Designing a minibinder against a DUF4352 domain-containing protein

The target was a DUF4352 domain-containing protein from Dermacoccaceae.

Target sequence: MCEDTGSYTIDRGSVSAKPLNTVQKGKGIGGTIDISFGQPTLDTSSGNSFFPGEGMQTVIYPVTLKLSDGDFFTASYLKFGLTDQSGNPCKADVLNAVISGSDKLDVESLSPGDTLTKKLAFAVPVGADLSKYSLVFNDDSNGDAEVAWTAK

Starting binder sequence: MDKFVKKLVEKARKTKDPEEYKAILKEIALFMKDGPEDLIEKVENASPSEYESILNGIIEILEN

Backbone model:
């Protein structure tokens, strides 16, 4: 099962998950962001003993963000999470063990009409059934998910 | 300092709504390279009277 300790985490909450690749709207303080995730990939060649860690494997999600209304949106990896079927948050690759440089969703601002595609990486147990997992968004970077997707 | 962060600072200083000020401070904290989670928690627990002091501290860190 997933376990994320010492990080800001988004709780799965009660929001219904929509299919992966569904464009859903997230609300920020400066506008409304269109959010979608692409198909996950597994990475078994990167990482270290801290990430993904023993008995775990890395799953990588492309995320696309488009500021569709308003003046700005602050994109950050802290606003997104992956939760297992019990709602446990999965550890994120925050220290660039697997994804680094310009490919990683870090902190970035979007202006009206901007589209951004970046990557997020999470540690999941080897053999995890991602169809039972949820990707989650919360603009406040914690608390219950405002928006959710099935993770496969 | 990032141009976008400067816009957030200006927005924070113009607002008269303490909840909007708080939300903007948490957004600015996302740009901290060292421990944005700790700063977000500090903002969450602060009273409105502390917000300007917190903002000025963040600005000094980001400019150095």

All structures and binding outcomes described here were computed, and none was measured.

The first mutant carried E41Q, and its binding to the target probably persisted unchanged. On the binder's third helix, E41 had only grazed target Y8, whereas the neutral glutamine rested against it. The closer contact brought no evident benefit, so the starting design remained the incumbent, the best design so far and the parent of the next mutant.

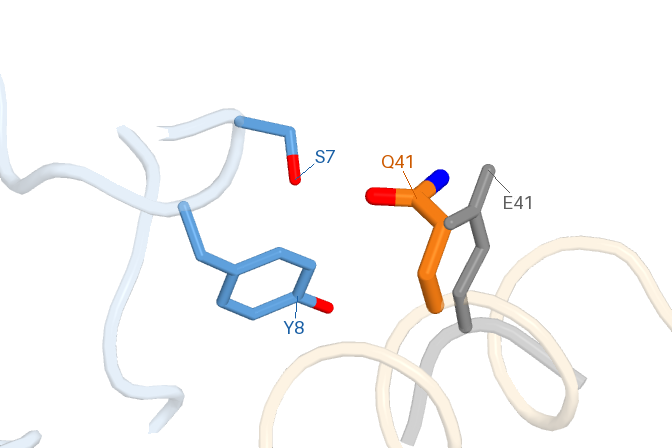
E41Q near target S7 and Y8, with the old side chain in gray, the new one in orange and target residues in blue. Each close-up shows one of several predicted models, with close polar atoms joined by dashes; only those that persist from model to model count as bonds in the text.

The F4N mutant was classified as affinity-enhancing in the prediction. On the first helix, F4 had lain against target F72 and S109. Asparagine kept both contacts and added a hydrogen bond to the backbone of target L110, which a phenyl ring cannot offer. Nearby, binder D2 gained a hydrogen bond to target S109 and binder K7 a salt bridge to target D71, although binder L30 lost touch with target T74. The smaller, polar residue may have let this end of the helix settle better. F4N was carried forward.

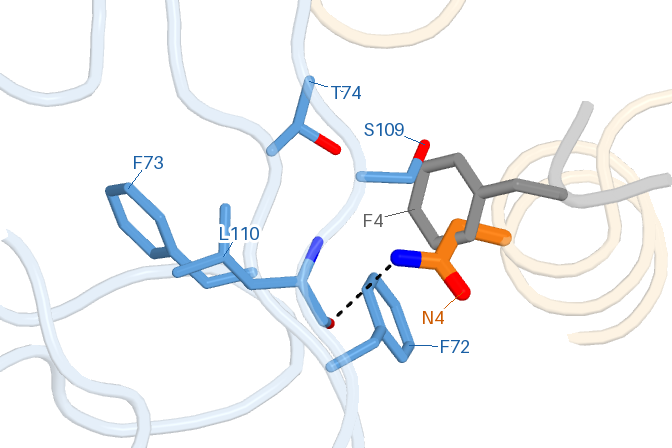
F4N with target F72, F73, T74, S109 and L110.

L30I was annotated as strongly reducing predicted affinity. In the incumbent, L30 on the second helix sat against target S76 and L78. The mutant could not be placed reliably on the target, so its contacts were unknown. Isoleucine is similarly hydrophobic but branches closer to the backbone, which suggested that shape mattered here.

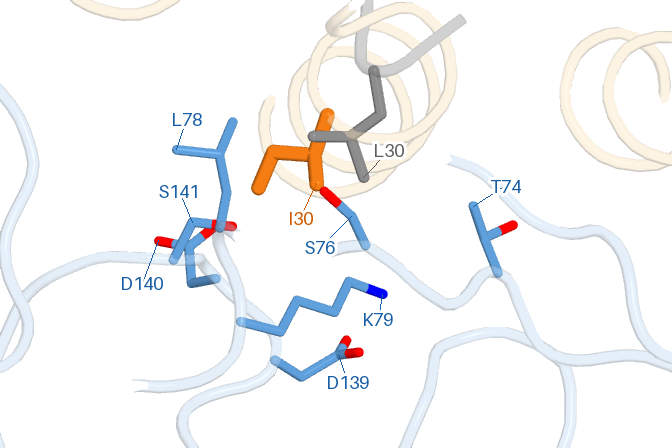
L30I laid onto the incumbent's pose, near target T74, S76, L78 and K79.

The E27F mutant was expected to lose much of its affinity. E27, on the second helix, had touched target I29, hydrogen-bonded to target T74 and formed a salt bridge with target K79, despite the like charge of target D139 nearby. No trustworthy complex emerged with phenylalanine, perhaps because a bulky, uncharged ring could replace neither polar interaction.

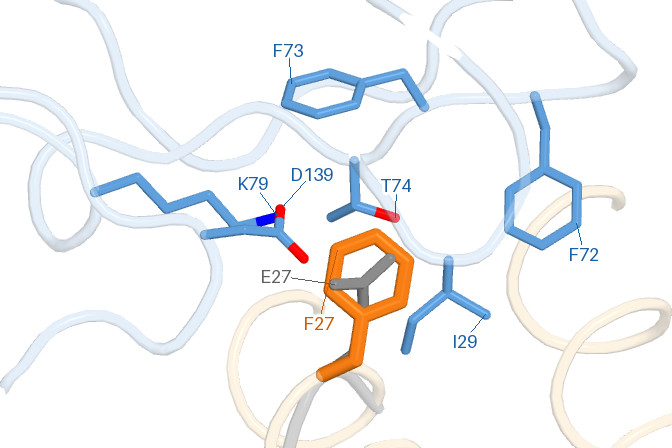
E27F laid onto the incumbent's pose, near target I29, T74, K79 and D139.

With K26I in place, the binder was predicted to bind far worse. K26, also on the second helix, had formed a salt bridge with target D140. The mutant's position on the target was uncertain, but taking a positive partner away from this acidic loop was a likely cost.

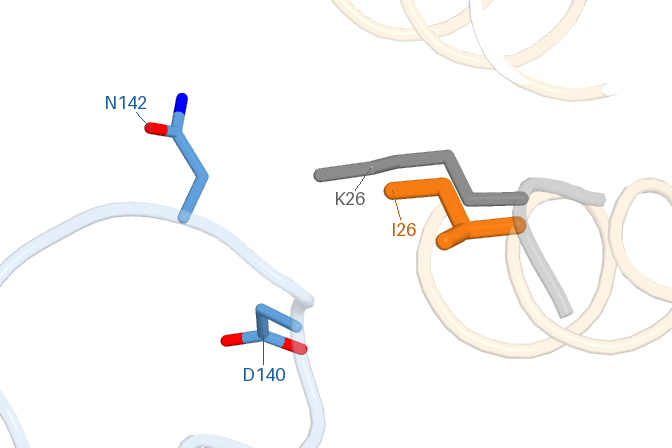
K26I with target D140 and N142.

For the double mutant E27A and E37D, predicted binding deteriorated sharply, and no dependable arrangement was found. Alanine lacked the carboxylate that had engaged target T74 and K79, while aspartate shortened a third-helix side chain that had leaned on target Y8 and L78. The loss could not be assigned to either mutation alone.

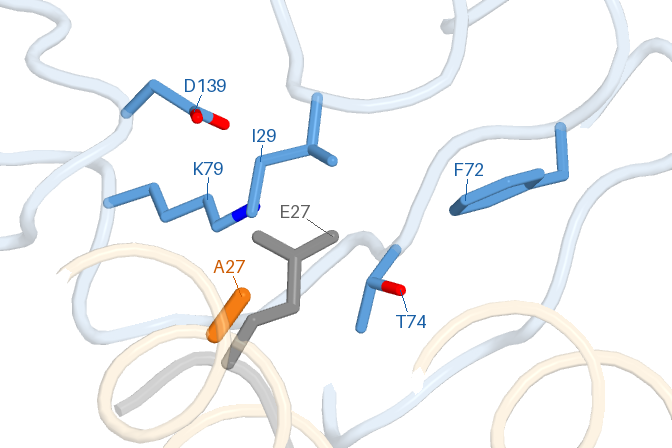
E27A laid onto the incumbent's pose, near target I29, T74, K79 and D139.

The mutant combining K11R and L30M was classified as likely to reduce affinity. K11, on the first helix, had contacted target I29 and F72, and binder L30 had contacted target S76 and L78. Arginine preserved the charge and methionine the hydrophobicity, but both changed shape. The predicted complex was too uncertain to show which change mattered.

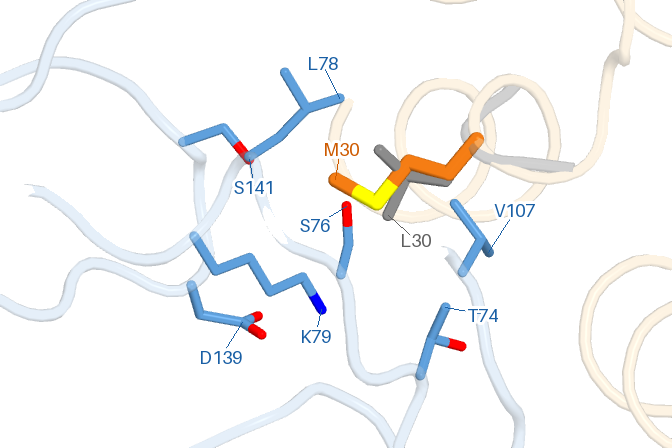
L30M with target T74, S76, L78 and V107.

The computed annotation for E41L was affinity-neutral. Leucine still lay against target Y8, but a backbone hydrogen bond between binder E41 and that tyrosine disappeared, while binder K26 gained a hydrogen bond to target N142. Together with E41Q, this suggested a tolerant position. The incumbent stayed.

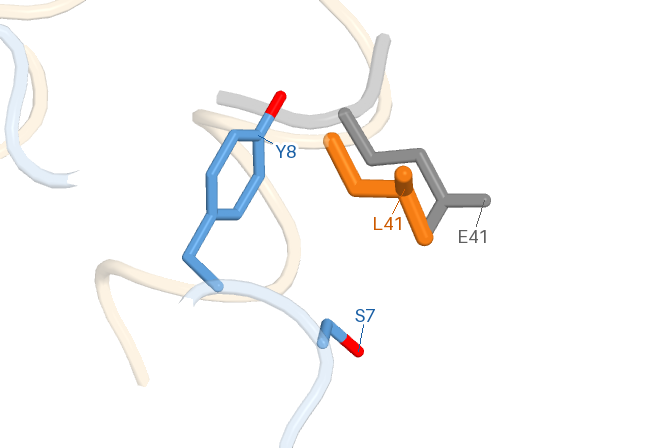
E41L with target S7 and Y8.

The K26T mutant was predicted to lose a great deal of affinity, and its placement was unreliable. Threonine is polar, but short and uncharged, and could not reproduce the salt bridge to target D140. Since isoleucine had also fared badly, lysine's charge and reach seemed to be what counted.

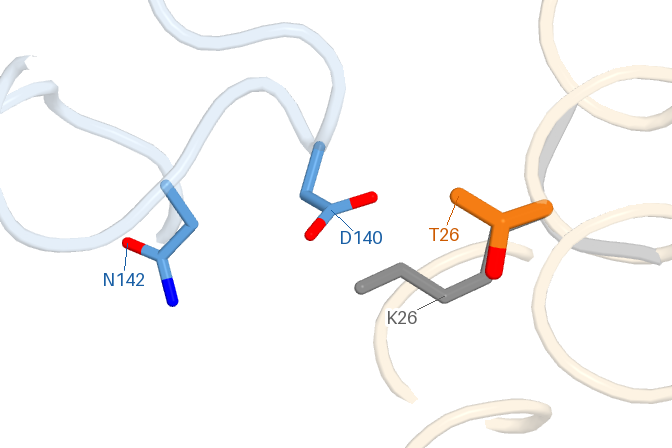
K26T with target D140 and N142.

With E27D in place, the modelled binder bound worse. Aspartate retained the hydrogen bond to target T74 and the salt bridge to target K79, but no longer nestled against the threonine. Binder A23 and L30 picked up contacts, while binder D2, N4 and K7 lost contacts with target S109, F72 and D71, respectively. Keeping the polar links with a shorter side chain may have shifted the binder at the first helix's expense.

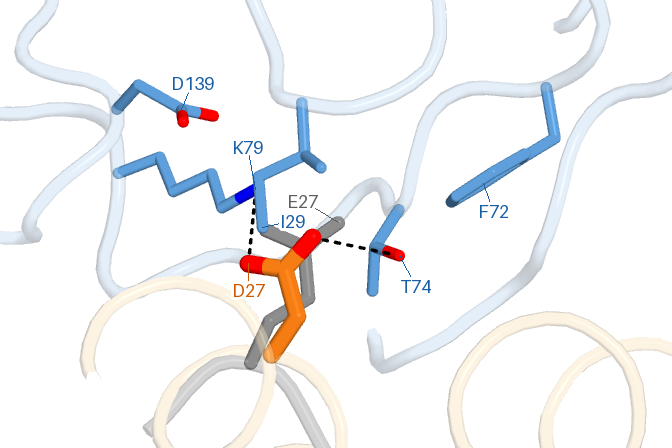
E27D with target I29, F72, T74, K79 and D139.

For L8G, binding was predicted to deteriorate greatly. Binder L8, on the first helix, had covered target I29 and F72, and the glycine mutant gave no convincing complex. Glycine presumably left that hydrophobic patch bare, and may also have destabilized the helix.

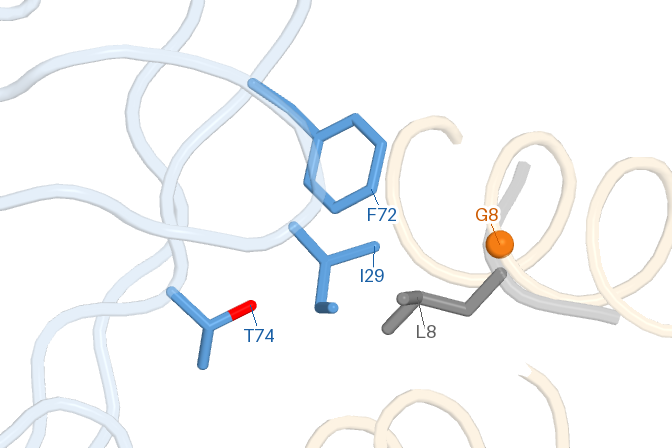
L8G with target I29, F72 and T74.

The prediction classed K7E as strongly affinity-reducing. Binder K7 had lain along target D71 and F72, forming a salt bridge with the aspartate. Although the mutant's geometry was unresolved, reversing the charge plausibly turned attraction into repulsion.

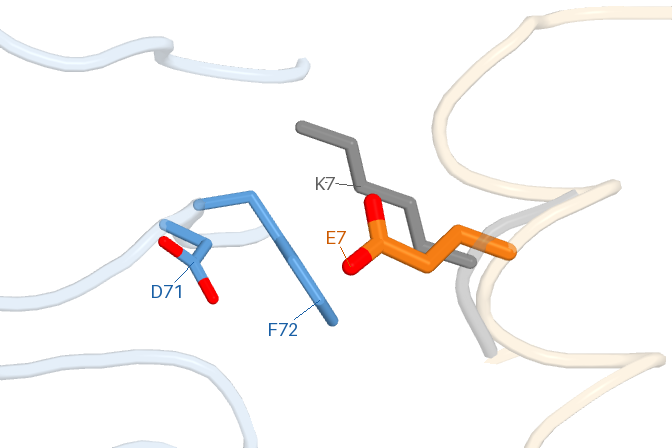
K7E with target D71 and F72.

A23H was annotated as greatly enhancing predicted affinity. On the second helix, alanine had scarcely reached target I29. Histidine fitted against target I29, D139 and D140 and hydrogen-bonded to target D139. Binder K26 also settled against target D140 and gained a hydrogen bond to target N142, while binder E44 no longer sat near the like charge of target D140. The polar ring apparently filled unused space between a hydrophobic residue and the acidic loop. This mutant, carrying F4N and A23H, became the incumbent.

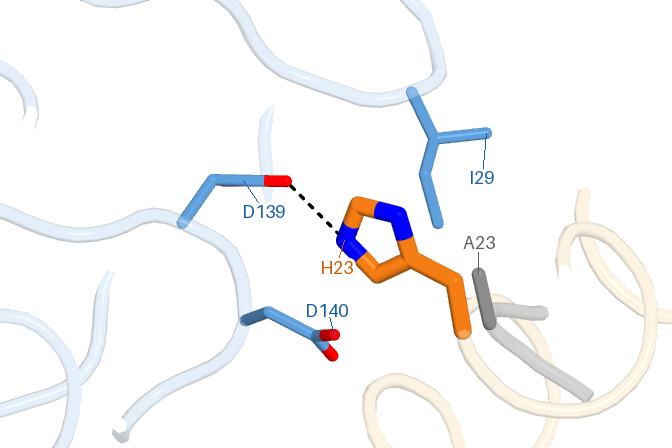
A23H with target I29, D139 and D140.

The L8V mutant was expected to lose affinity heavily. Leucine had spanned target I29 and F72, but valine reached only the latter. Binder N4 gained hydrogen bonds to target S109 and S111, yet binder D2 lost its bond to target S109 and binder K7 its salt bridge to target D71. As with glycine, the side chain seemed too short for the patch.

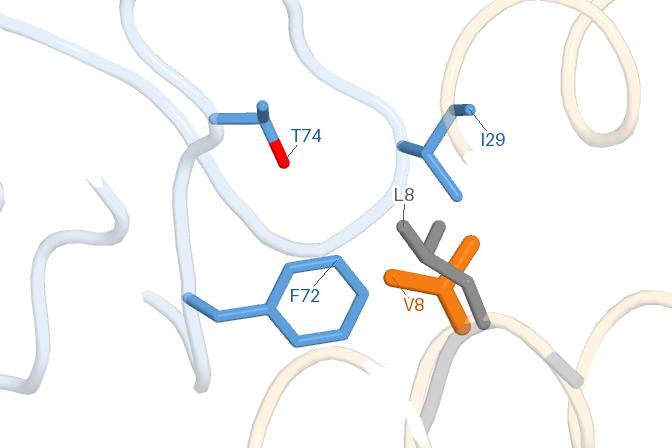
L8V with target I29, F72 and T74.

With I40R in place, the binder was predicted to bind worse. On the third helix, arginine preserved isoleucine's contact with target Y8 and added hydrogen bonds to target S141 and the backbone of target D140. These contacts did not explain the decline, and showed that extra hydrogen bonds need not improve a design.

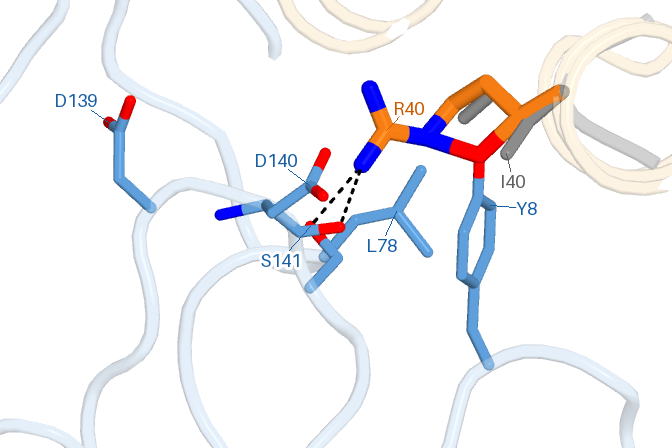
I40R with target Y8, L78, D140 and S141.

For N4W, predicted binding deteriorated. Tryptophan touched target F72, S109 and S111 and hydrogen-bonded to target S109, but gave up asparagine's bond to the backbone of target L110. The links from binder D2 to target S109 and from binder K7 to target D71 also vanished. Both had been absent with phenylalanine too, suggesting that a large aromatic here kept its neighbours from their partners.

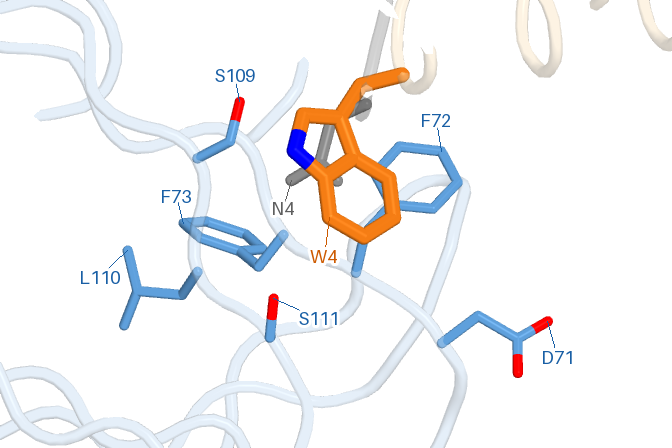
N4W with target D71, F72, S109, L110 and S111.

The mutant combining L8Y and K11M was classified as enhancing predicted affinity. The binder's new Y8 spanned target I29 and F72 as leucine had, and added a hydrogen bond to target T74. Binder M11 kept lysine's contact with target I29 but not with target F72. Binder N4 gained hydrogen bonds to target T74 and the backbone of target F73, and binder K3 met target S109. In exchange, binder E27 lost its contact with target I29 and its hydrogen bond to target T74, and binder K7 no longer rested on target D71. Tyrosine plausibly suited a hydrophobic patch with a polar edge, but neither mutation was tested alone, so neither could take the credit. Both joined the incumbent.

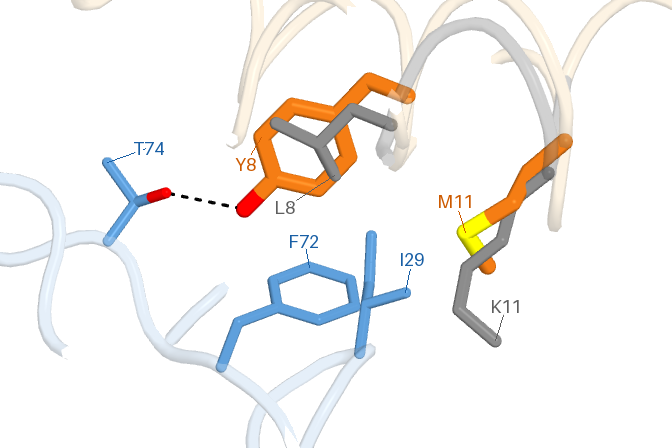
L8Y and K11M with target I29, F72 and T74.

E27D, tried on this new incumbent, was annotated as affinity-reducing in the prediction. Aspartate kept the salt bridge to target K79, stayed near target D139 and touched target I29. Binder M11, H23 and I24 gained contacts, but binder K3 parted from target S109 and binder E37 from target L78. This mixed exchange gave no clear cause, although glutamate's greater length had now been favored in both backgrounds.

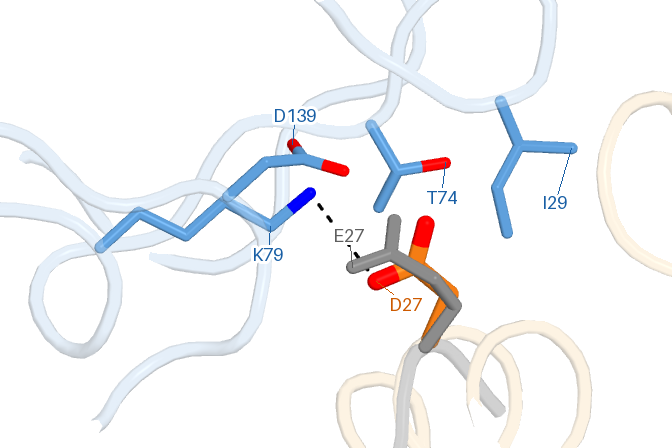
E27D with target I29, T74, K79 and D139.

The F31I mutant was expected to suffer a large loss of affinity. On the second helix, F31 had pressed against target T74 and V107, which isoleucine only brushed. Binder I24, E27 and L30 gained contacts, but binder N4 lost its hydrogen bonds to target F73 and T74, and binder K3 its contact with target S109. The ring probably supplied reach and surface that isoleucine lacked.

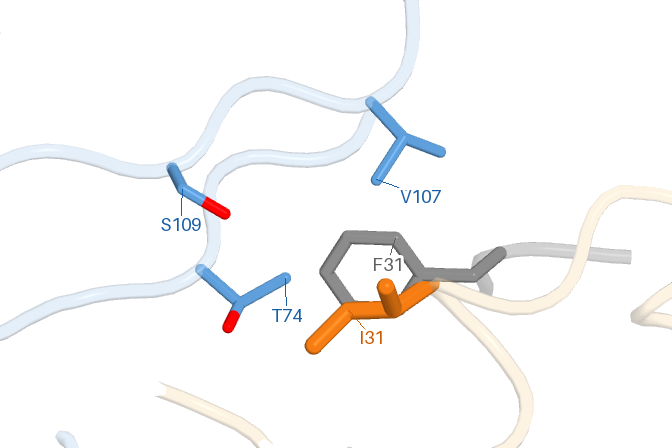
F31I with target T74, V107 and S109.

The best design overall carried F4N, L8Y, K11M and A23H. It was predicted to bind far better than the starting design, with a confidently modelled interface.

Final binder sequence: MDKNVKKYVEMARKTKDPEEYKHILKEIALFMKDGPEDLIEKVENASPSEYESILNGIIEILEN

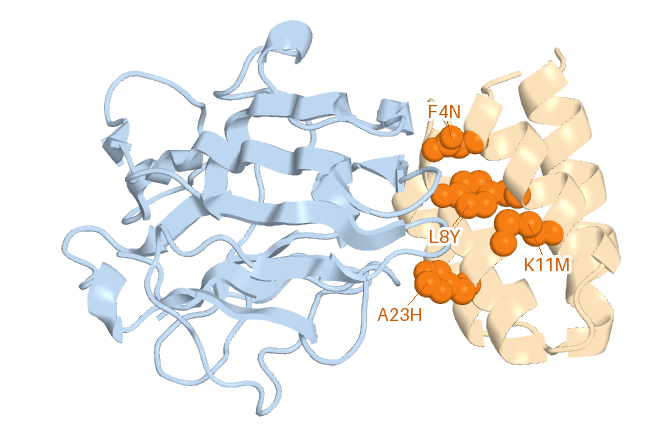
The final complex, with the target in pale blue, the binder in pale orange and the side chains changed from the start as orange spheres.

On the binder's first helix, the predictions favored a small hydrogen-bonding residue at position 4, facing target F72, T74 and S109, over a bulky aromatic. Binder position 8 needed enough bulk to span target I29 and F72, and tyrosine there, paired with methionine at 11, did best. Lysine was preferred to glutamate at binder position 7, although its salt bridge to target D71 was absent from the final model.

On the second helix, the predictions favored histidine at 23 and lysine at 26 against the target's acidic loop around D139 and D140, and glutamate at 27 for target K79. They also favored leucine at 30 against target S76 and L78, and phenylalanine at 31 against target T74 and V107. On the third helix, beside target Y8, isoleucine was preferred to arginine at 40, while 41 tolerated both replacements tried. The binder changes predicted to be most worth avoiding were shrinking position 8, removing or reversing the charges at 7, 26 and 27, and treating isoleucine as an equivalent hydrophobic residue at 30 or 31.